The target is a DUF6881 domain-containing protein from Hirschia.

Target sequence: MSAKYLRVMWHDTLPDEPMELYYEIQPTKCVTRMIEIFDDGIPYADSLEIALRRYPPPANKSCLCDGIFPSSDAYDILFQTSDFSYNEISKSQFDKLFMRANIKN

Starting binder: NPPGRFRSEALFRQFFDEMARAIKEVVAGLEPARREHFEGLLRSVERAAARPGGQEVVVFLFNYALRGLRPHISEADFDRLHDINAARKALE

Folding the sequences together gives this model.
Amino acid sequence: MSAKYLRVMWHDTLPDEPMELYYEIQPTKCVTRMIEIFDDGIPYADSLEIALRRYPPPANKSCLCDGIFPSSDAYDILFQTSDFSYNEISKSQFDKLFMRANIKN
Amino acid sequence: NPPGRFRSEALFRQFFDEMARAIKEVVAGLEPARREHFEGLLRSVERAAARPGGQEVVVFLFNYALRGLRPHISEADFDRLHDINAARKALE
Repeated sequence: MSAKYLRVMWHDTLPDEPMELYYEIQPTKCVTRMIEIFDDGIPYADSLEIALRRYPPPANKSCLCDGIFPSSDAYDILFQTSDFSYNEISKSQFDKLFMRANIKN
Repeated sequence: NPPGRFRSEALFRQFFDEMARAIKEVVAGLEPARREHFEGLLRSVERAAARPGGQEVVVFLFNYALRGLRPHISEADFDRLHDINAARKALE
């Protein structure tokens, strides 16, 4: 089984909030990498590795893996009850953007 | 039990009520545009909570809110919200 990659658009955001989000979602529903793109087009990458350096144990207050992504059978609920929309993308598309993104601190 | 699914509706409601109340208290101290934005997100959470099978969506949206709030609130307020969210795992 392999990871799934979603592009998510948030349609009603403040200027300092991301307009686009990209999620790497494992079969366990764990989000292991993500990318946030703001209204100026600048992408910021985050990952489990980056989050753990930011909040190392014992303080380990990483928000990345605590954000279990919903099962695919709940996508309709998520995208019907909020101002989000989505489409699937390839690992290659995700990796290309992730490698070019700034590191989120 | 799978992450984001609660052992009972009562335990889910307990978590939901505690987390929503805490977020509302923290959000009340934000500047008006940011407060209104997160209040809107909380309304989305409430809509998801009303749906059968919406528990995972509620958990995701609360996590999303915590991530978005973190740069704008005190460490103490974030730690409080984080602790409530971490305690959820005992209810799953």

All structures here are computer models, so every effect on binding is a prediction rather than a measurement.

## Positions 44 and 64

What does S44N/Y64W do to the starting design? Predicted binding is essentially unchanged, so neither mutation is kept. Asn44 preserves serine's hydrogen bond to the backbone of target Thr81. Trp64, like the tyrosine it replaces, lies against the target's Trp10 and Leu21, but trades Phe84 for Pro18.

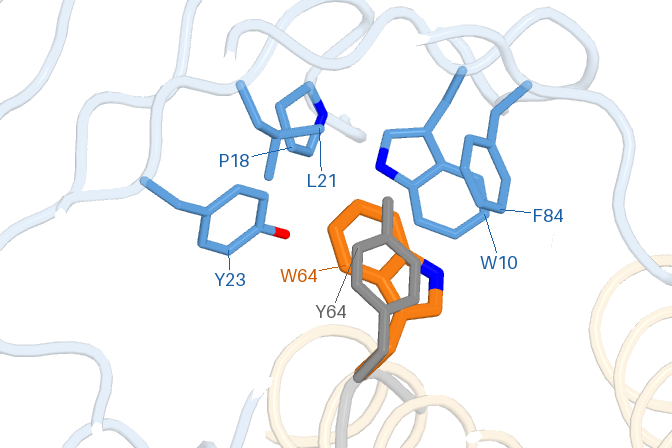
Y64W near target Trp10, Pro18, Leu21 and Phe84, with the old side chain gray, the new one orange and target residues blue. Each close-up shows one of several predicted models, with close polar atoms joined by dashes; the discussion ignores those that don't recur across predictions.

## Positions 19 and 68

How does M19Q/G68H fare? Predicted affinity increases, and this variant becomes the current lead. Position 19, in helix 1, has no lasting target contact either way. In helix 3, His68 reaches the target's Trp10 and Pro18, which glycine could not. That added packing is the likelier cause, though neither mutation is tested alone.

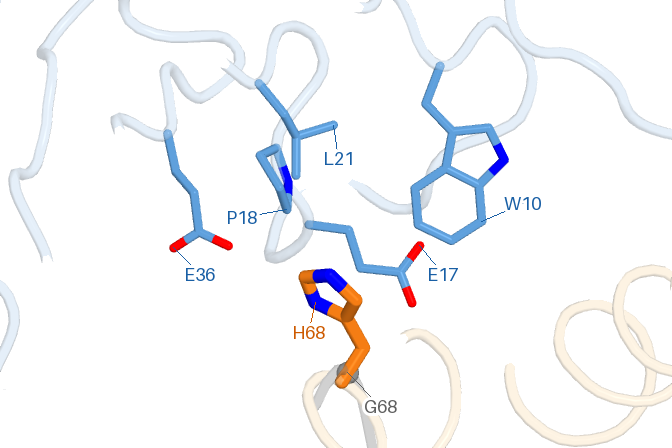
G68H beside target Trp10, Pro18 and Glu36.

## Positions 51 and 60

What about R51L/F60R? It is a far poorer predicted binder and is dropped. Phe60 nestles among the target's Tyr23, Phe69, Pro70 and Leu78; arginine loses Tyr23 and Leu78 and brings a charge into a greasy patch, probably at a cost. Leu51 also gives up a hydrogen bond to target Gln80.

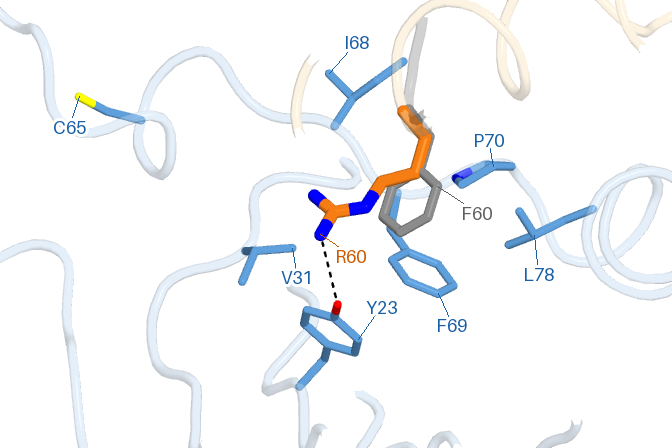
F60R among target Tyr23, Phe69, Pro70 and Leu78.

## Positions 20 and 23

Does A20M/I23L make a difference? Yes: predicted binding is improved, and both mutations join the current lead. Neither helix 1 position holds a steady contact with the target, before or after, so the interface offers no explanation. The binder's own packing may benefit.

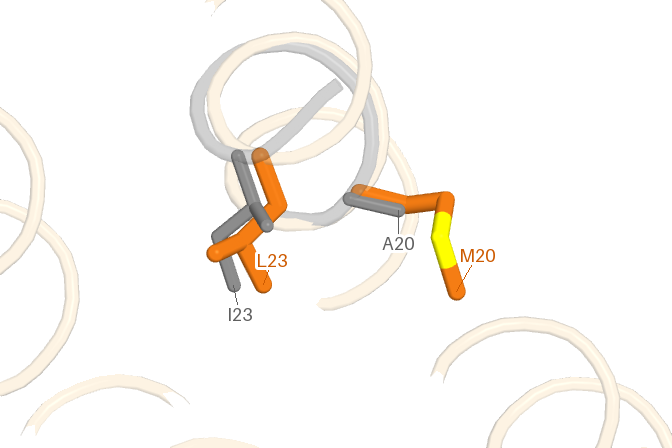
A20M and I23L, with no target residue close enough to draw.

## Positions 34 and 64

What happens with R34Q/Y64F? Predicted affinity holds steady, and the current lead stays. Gln34 loses arginine's salt bridge to target Asp16 and only grazes Leu14. Phe64 retains the target's Trp10, Leu21 and Phe84, suggesting that tyrosine's hydroxyl is dispensable.

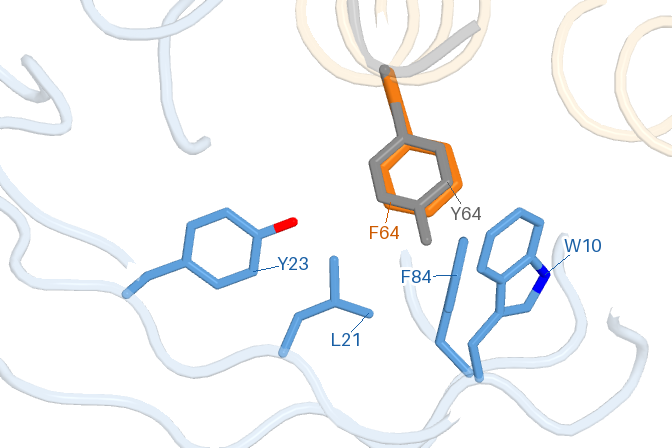
Y64F with target Trp10, Leu21 and Phe84.

## Positions 61 and 85

Does L61Y/N85D change the picture? Predicted binding is about the same, so it is set aside. Tyr61 extends beyond target Leu78 to Asp83 and Phe84, hydrogen bonding with Thr81 and Asp83. But the binder's Ser44 loses its bond to the Thr81 backbone, perhaps offsetting the gain. Position 85 still just brushes target Asp66.

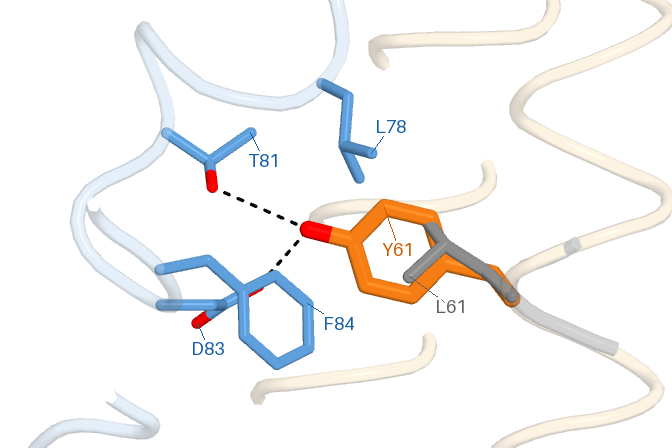
L61Y near target Leu78, Thr81, Asp83 and Phe84.

## Positions 48 and 79

How does A48Y/D79Y compare? Predicted affinity decreases sharply, and the pair is discarded. Tyr48 meets the target's Ile77, Leu78, Thr81 and Asp83, where alanine hardly reached. Yet Tyr79 forfeits the salt bridge to target Lys61, and the binder's His37 slips off Trp10. The lost charge pair or crowding by the new ring could be responsible.

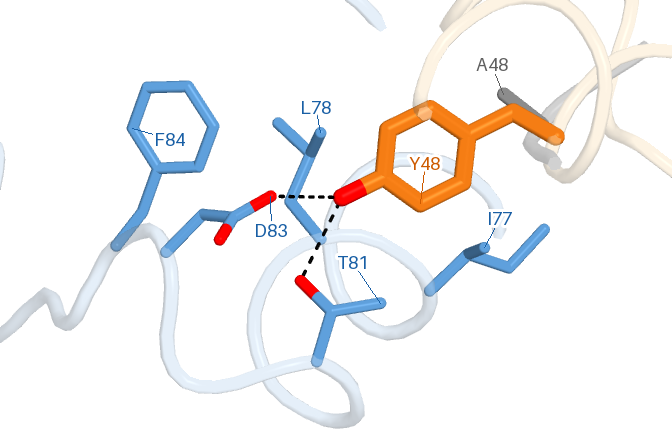
A48Y against target Ile77, Leu78, Thr81 and Asp83.

## Positions 36 and 37

What comes of E36R/H37S in helix 2? Predicted binding is unchanged, and the current lead stands. Ser37 sheds histidine's packing against the target's Trp10, Thr13 and Leu14 but keeps the hydrogen bond to Glu17, so the ring seems optional. Binder position 36 has no stable contact in either form.

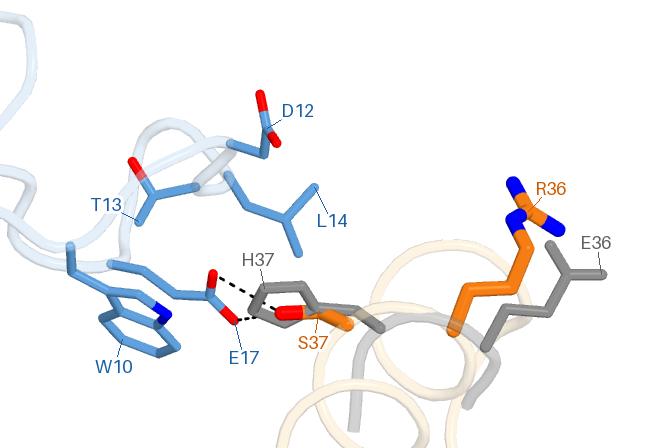
H37S and E36R near target Trp10, Thr13, Leu14 and Glu17.

## Positions 34 and 56

And R34F/E56I? This is a much poorer predicted binder, and it goes no further. Arg34 and Glu56 form salt bridges with the target's Asp16 and Lys29, respectively, and both give way to hydrophobic side chains. The variant cannot be placed reliably on the target, so its contacts are unknown.

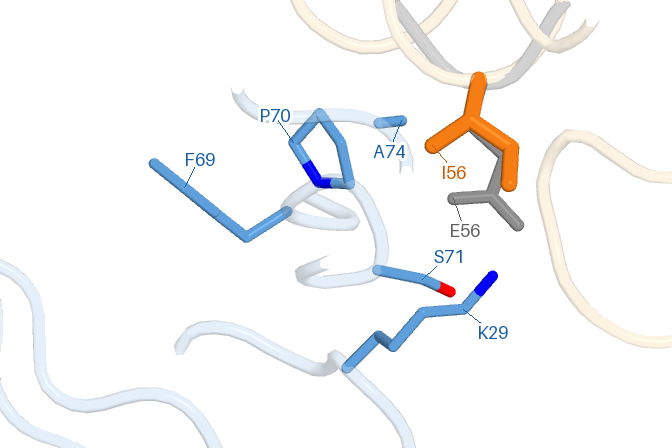
E56I overlaid on the earlier design's pose, near target Lys29, Pro70 and Ser71.

## Positions 34 and 67

Where does R34P/R67E land? Predicted binding is reduced, so the current lead is retained. Glu67 exchanges arginine's salt bridges to the target's Glu36 and Asp46 for one to Lys104, and touches Cys63. Pro34 loses target Asp16. Since glutamine there was tolerated, proline might hurt by straining helix 2, but the two effects cannot be separated.

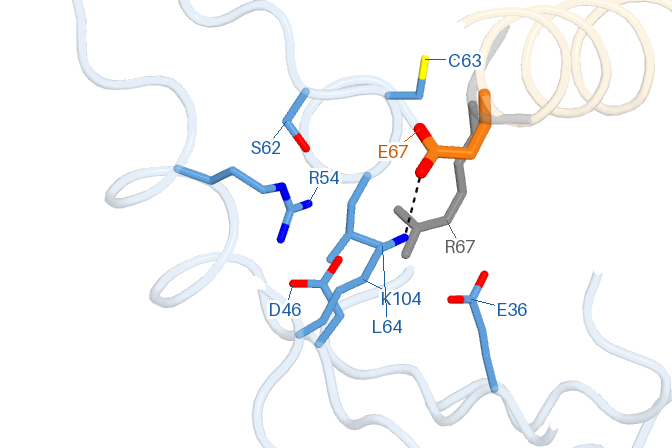
R67E among target Glu36, Asp46, Cys63 and Lys104.

## Positions 47 and 56

What is the effect of R47Y/E56H? Predicted affinity barely moves, and the variant is not adopted. Tyr47 leaves target Thr81 for Ile77. His56 stays on target Pro70 but loses the Lys29 salt bridge and the hydrogen bonds to Ser71. Those links may matter little, or new packing by the binder's Ala33 and Phe38 may compensate.

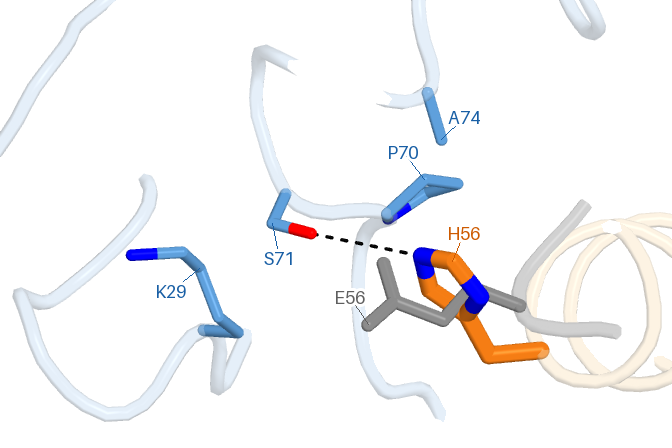
E56H beside target Lys29, Pro70 and Ser71.

## Positions 47 and 56 again

Is R47S/E56Q any different? Predicted binding again matches the current lead, which stays. Ser47 lets go of the target, while Gln56 keeps the hydrogen bonds to target Ser71 without the Lys29 salt bridge. Neither binder position appears to need its charge.

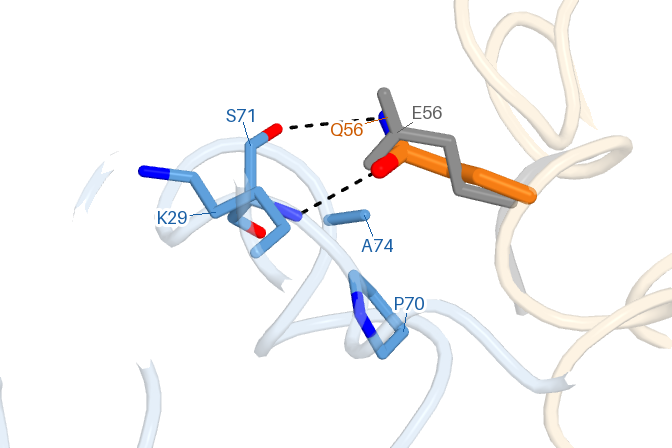
E56Q with target Lys29, Pro70, Ser71 and Ala74.

## Positions 16 and 64

How about F16H/Y64F? Predicted binding is effectively unchanged, and nothing carries forward. Binder position 16 has no persistent target contact as either residue. Phe64 once more covers the target's Trp10, Leu21 and Phe84, supporting the idea that the ring is what counts.

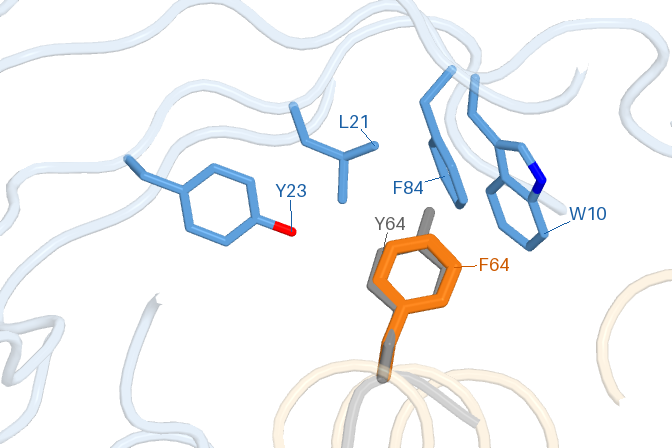
Y64F next to target Trp10, Leu21, Tyr23 and Phe84.

## Positions 67 and 72

What does R67I/H72K bring? Predicted affinity decreases, so it is left behind. Lys72 gains salt bridges to the target's Asp16 and Glu17. Ile67 touches target Cys63 but loses arginine's salt bridges, and the neighboring His68 comes off Trp10. A bulky, branched side chain may fit poorly here, though Lys72 could share the blame.

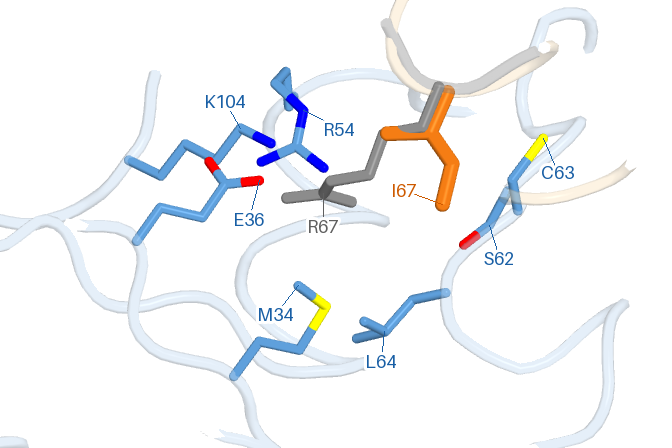
R67I near target Met34, Glu36 and Cys63.

## Positions 44 and 83

How does S44N/D83K perform? It is a poorer predicted binder and is not kept. The binder's Asn44 and Arg47 both lose their hydrogen bonds to the backbone of target Thr81. Lys83 loses aspartate's glancing contact with target Lys61. S44N was tolerated earlier, so suspicion falls on the combination or on Lys83, which Lys61 might repel.

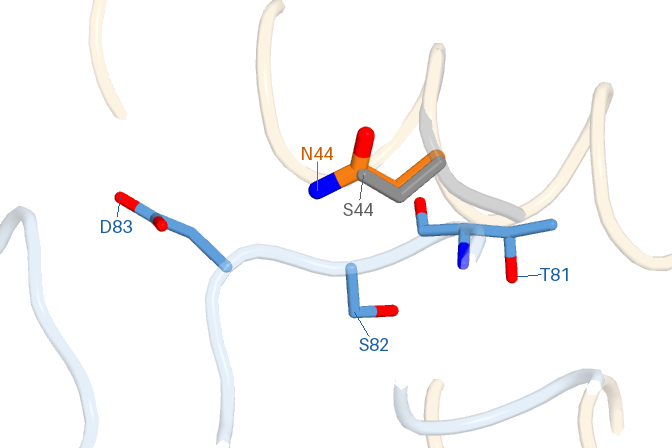
S44N beside target Thr81, Ser82 and Asp83.

## Positions 60 and 64

What follows from F60M/Y64Q? Predicted binding is reduced, leaving the current lead in place. Met60 keeps the target's Phe69, Pro70 and Leu78 but misses Tyr23. Gln64 hydrogen bonds to Tyr23 while abandoning Trp10, Leu21 and Phe84. A polar bond seems a poor substitute for aromatic packing, though each mutation's share is unknown.

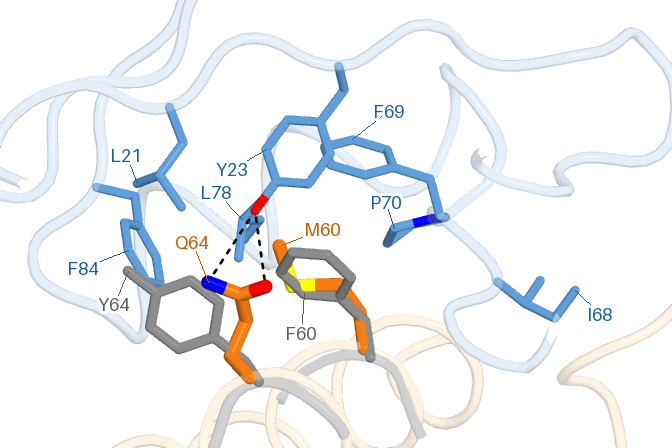
F60M and Y64Q among target Leu21, Tyr23, Phe69, Leu78 and Phe84.

## Positions 66 and 67

What does L66V/R67A do? It gives a better predicted binder, which becomes the current lead. Val66, like leucine, only skims target Cys63. Ala67 rests on Cys63, giving up arginine's salt bridges but also its closeness to the positive Arg54 and Lys104. The binder's His68 now hydrogen bonds to target Glu36. Glutamate and isoleucine also removed the positive charge, in variants that did worse, so small size may be the advantage, although Val66 could contribute.

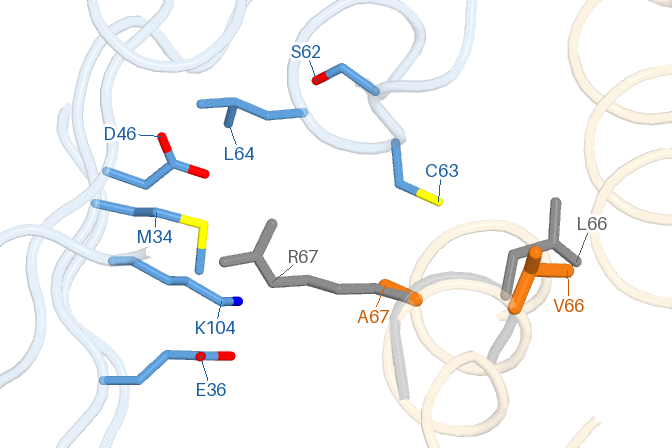
R67A and L66V near target Glu36, Asp46, Cys63 and Lys104.

## Positions 37 and 57

How does H37F/V57Y turn out? Predicted affinity decreases steeply, and the variant is rejected. Phe37 cannot hydrogen bond to target Glu17, as histidine and serine do. Tyr57 leaves the target's Ile77 and Leu78 for Ile68 and Phe69, and the whole binder shifts, suggesting that the ring is too large for valine's space.

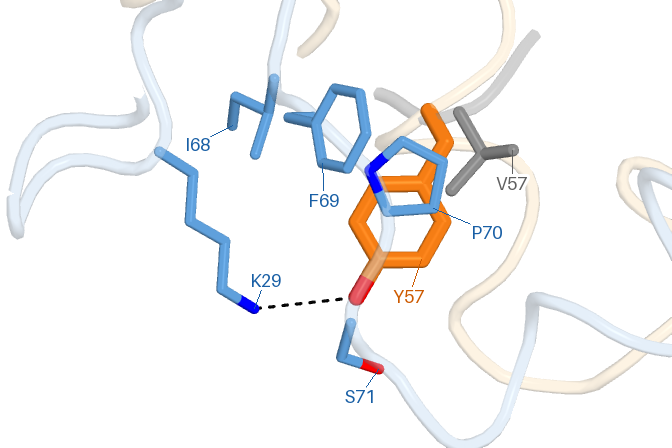
V57Y, with the old binder overlaid on the new pose, near target Ile68, Phe69 and Pro70.

## What the target wants

The best design is the L66V/R67A variant, which also carries M19Q/G68H and A20M/I23L. It is a far better predicted binder than the start, with a confidently modeled interface.

Final binder: NPPGRFRSEALFRQFFDEQMRALKEVVAGLEPARREHFEGLLRSVERAAARPGGQEVVVFLFNYAVAHLRPHISEADFDRLHDINAARKALE

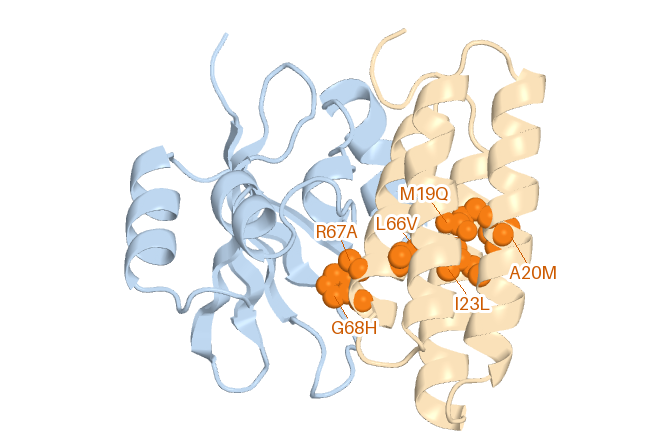
The final complex, with the target pale blue, the binder pale orange and the changed side chains as orange spheres.

Because mutations came in pairs, preferences at single positions are inferences. The predictions favor a hydrophobic face on the binder's helix 3: compact Val57 against target Pro70, Ile77 and Leu78, Phe60 against Tyr23 and Phe69, and any of the aromatics tried at 64 against Trp10 and Leu21. They also favor a small residue at 67, by target Cys63, and histidine at 68, reaching Trp10, Pro18 and Glu36.

Around that core, the models favor a hydrogen-bonding side chain at 37 for target Glu17 and an aspartate at 79 for Lys61. Binder positions 34, 47 and 56 can lose their charges to polar replacements. The changes to avoid, judging by the predictions, are a charge at 60, loss of the ring at 64, bulky rings at 48 or 57, proline at 34, and hydrophobic residues at 34 and 56 together.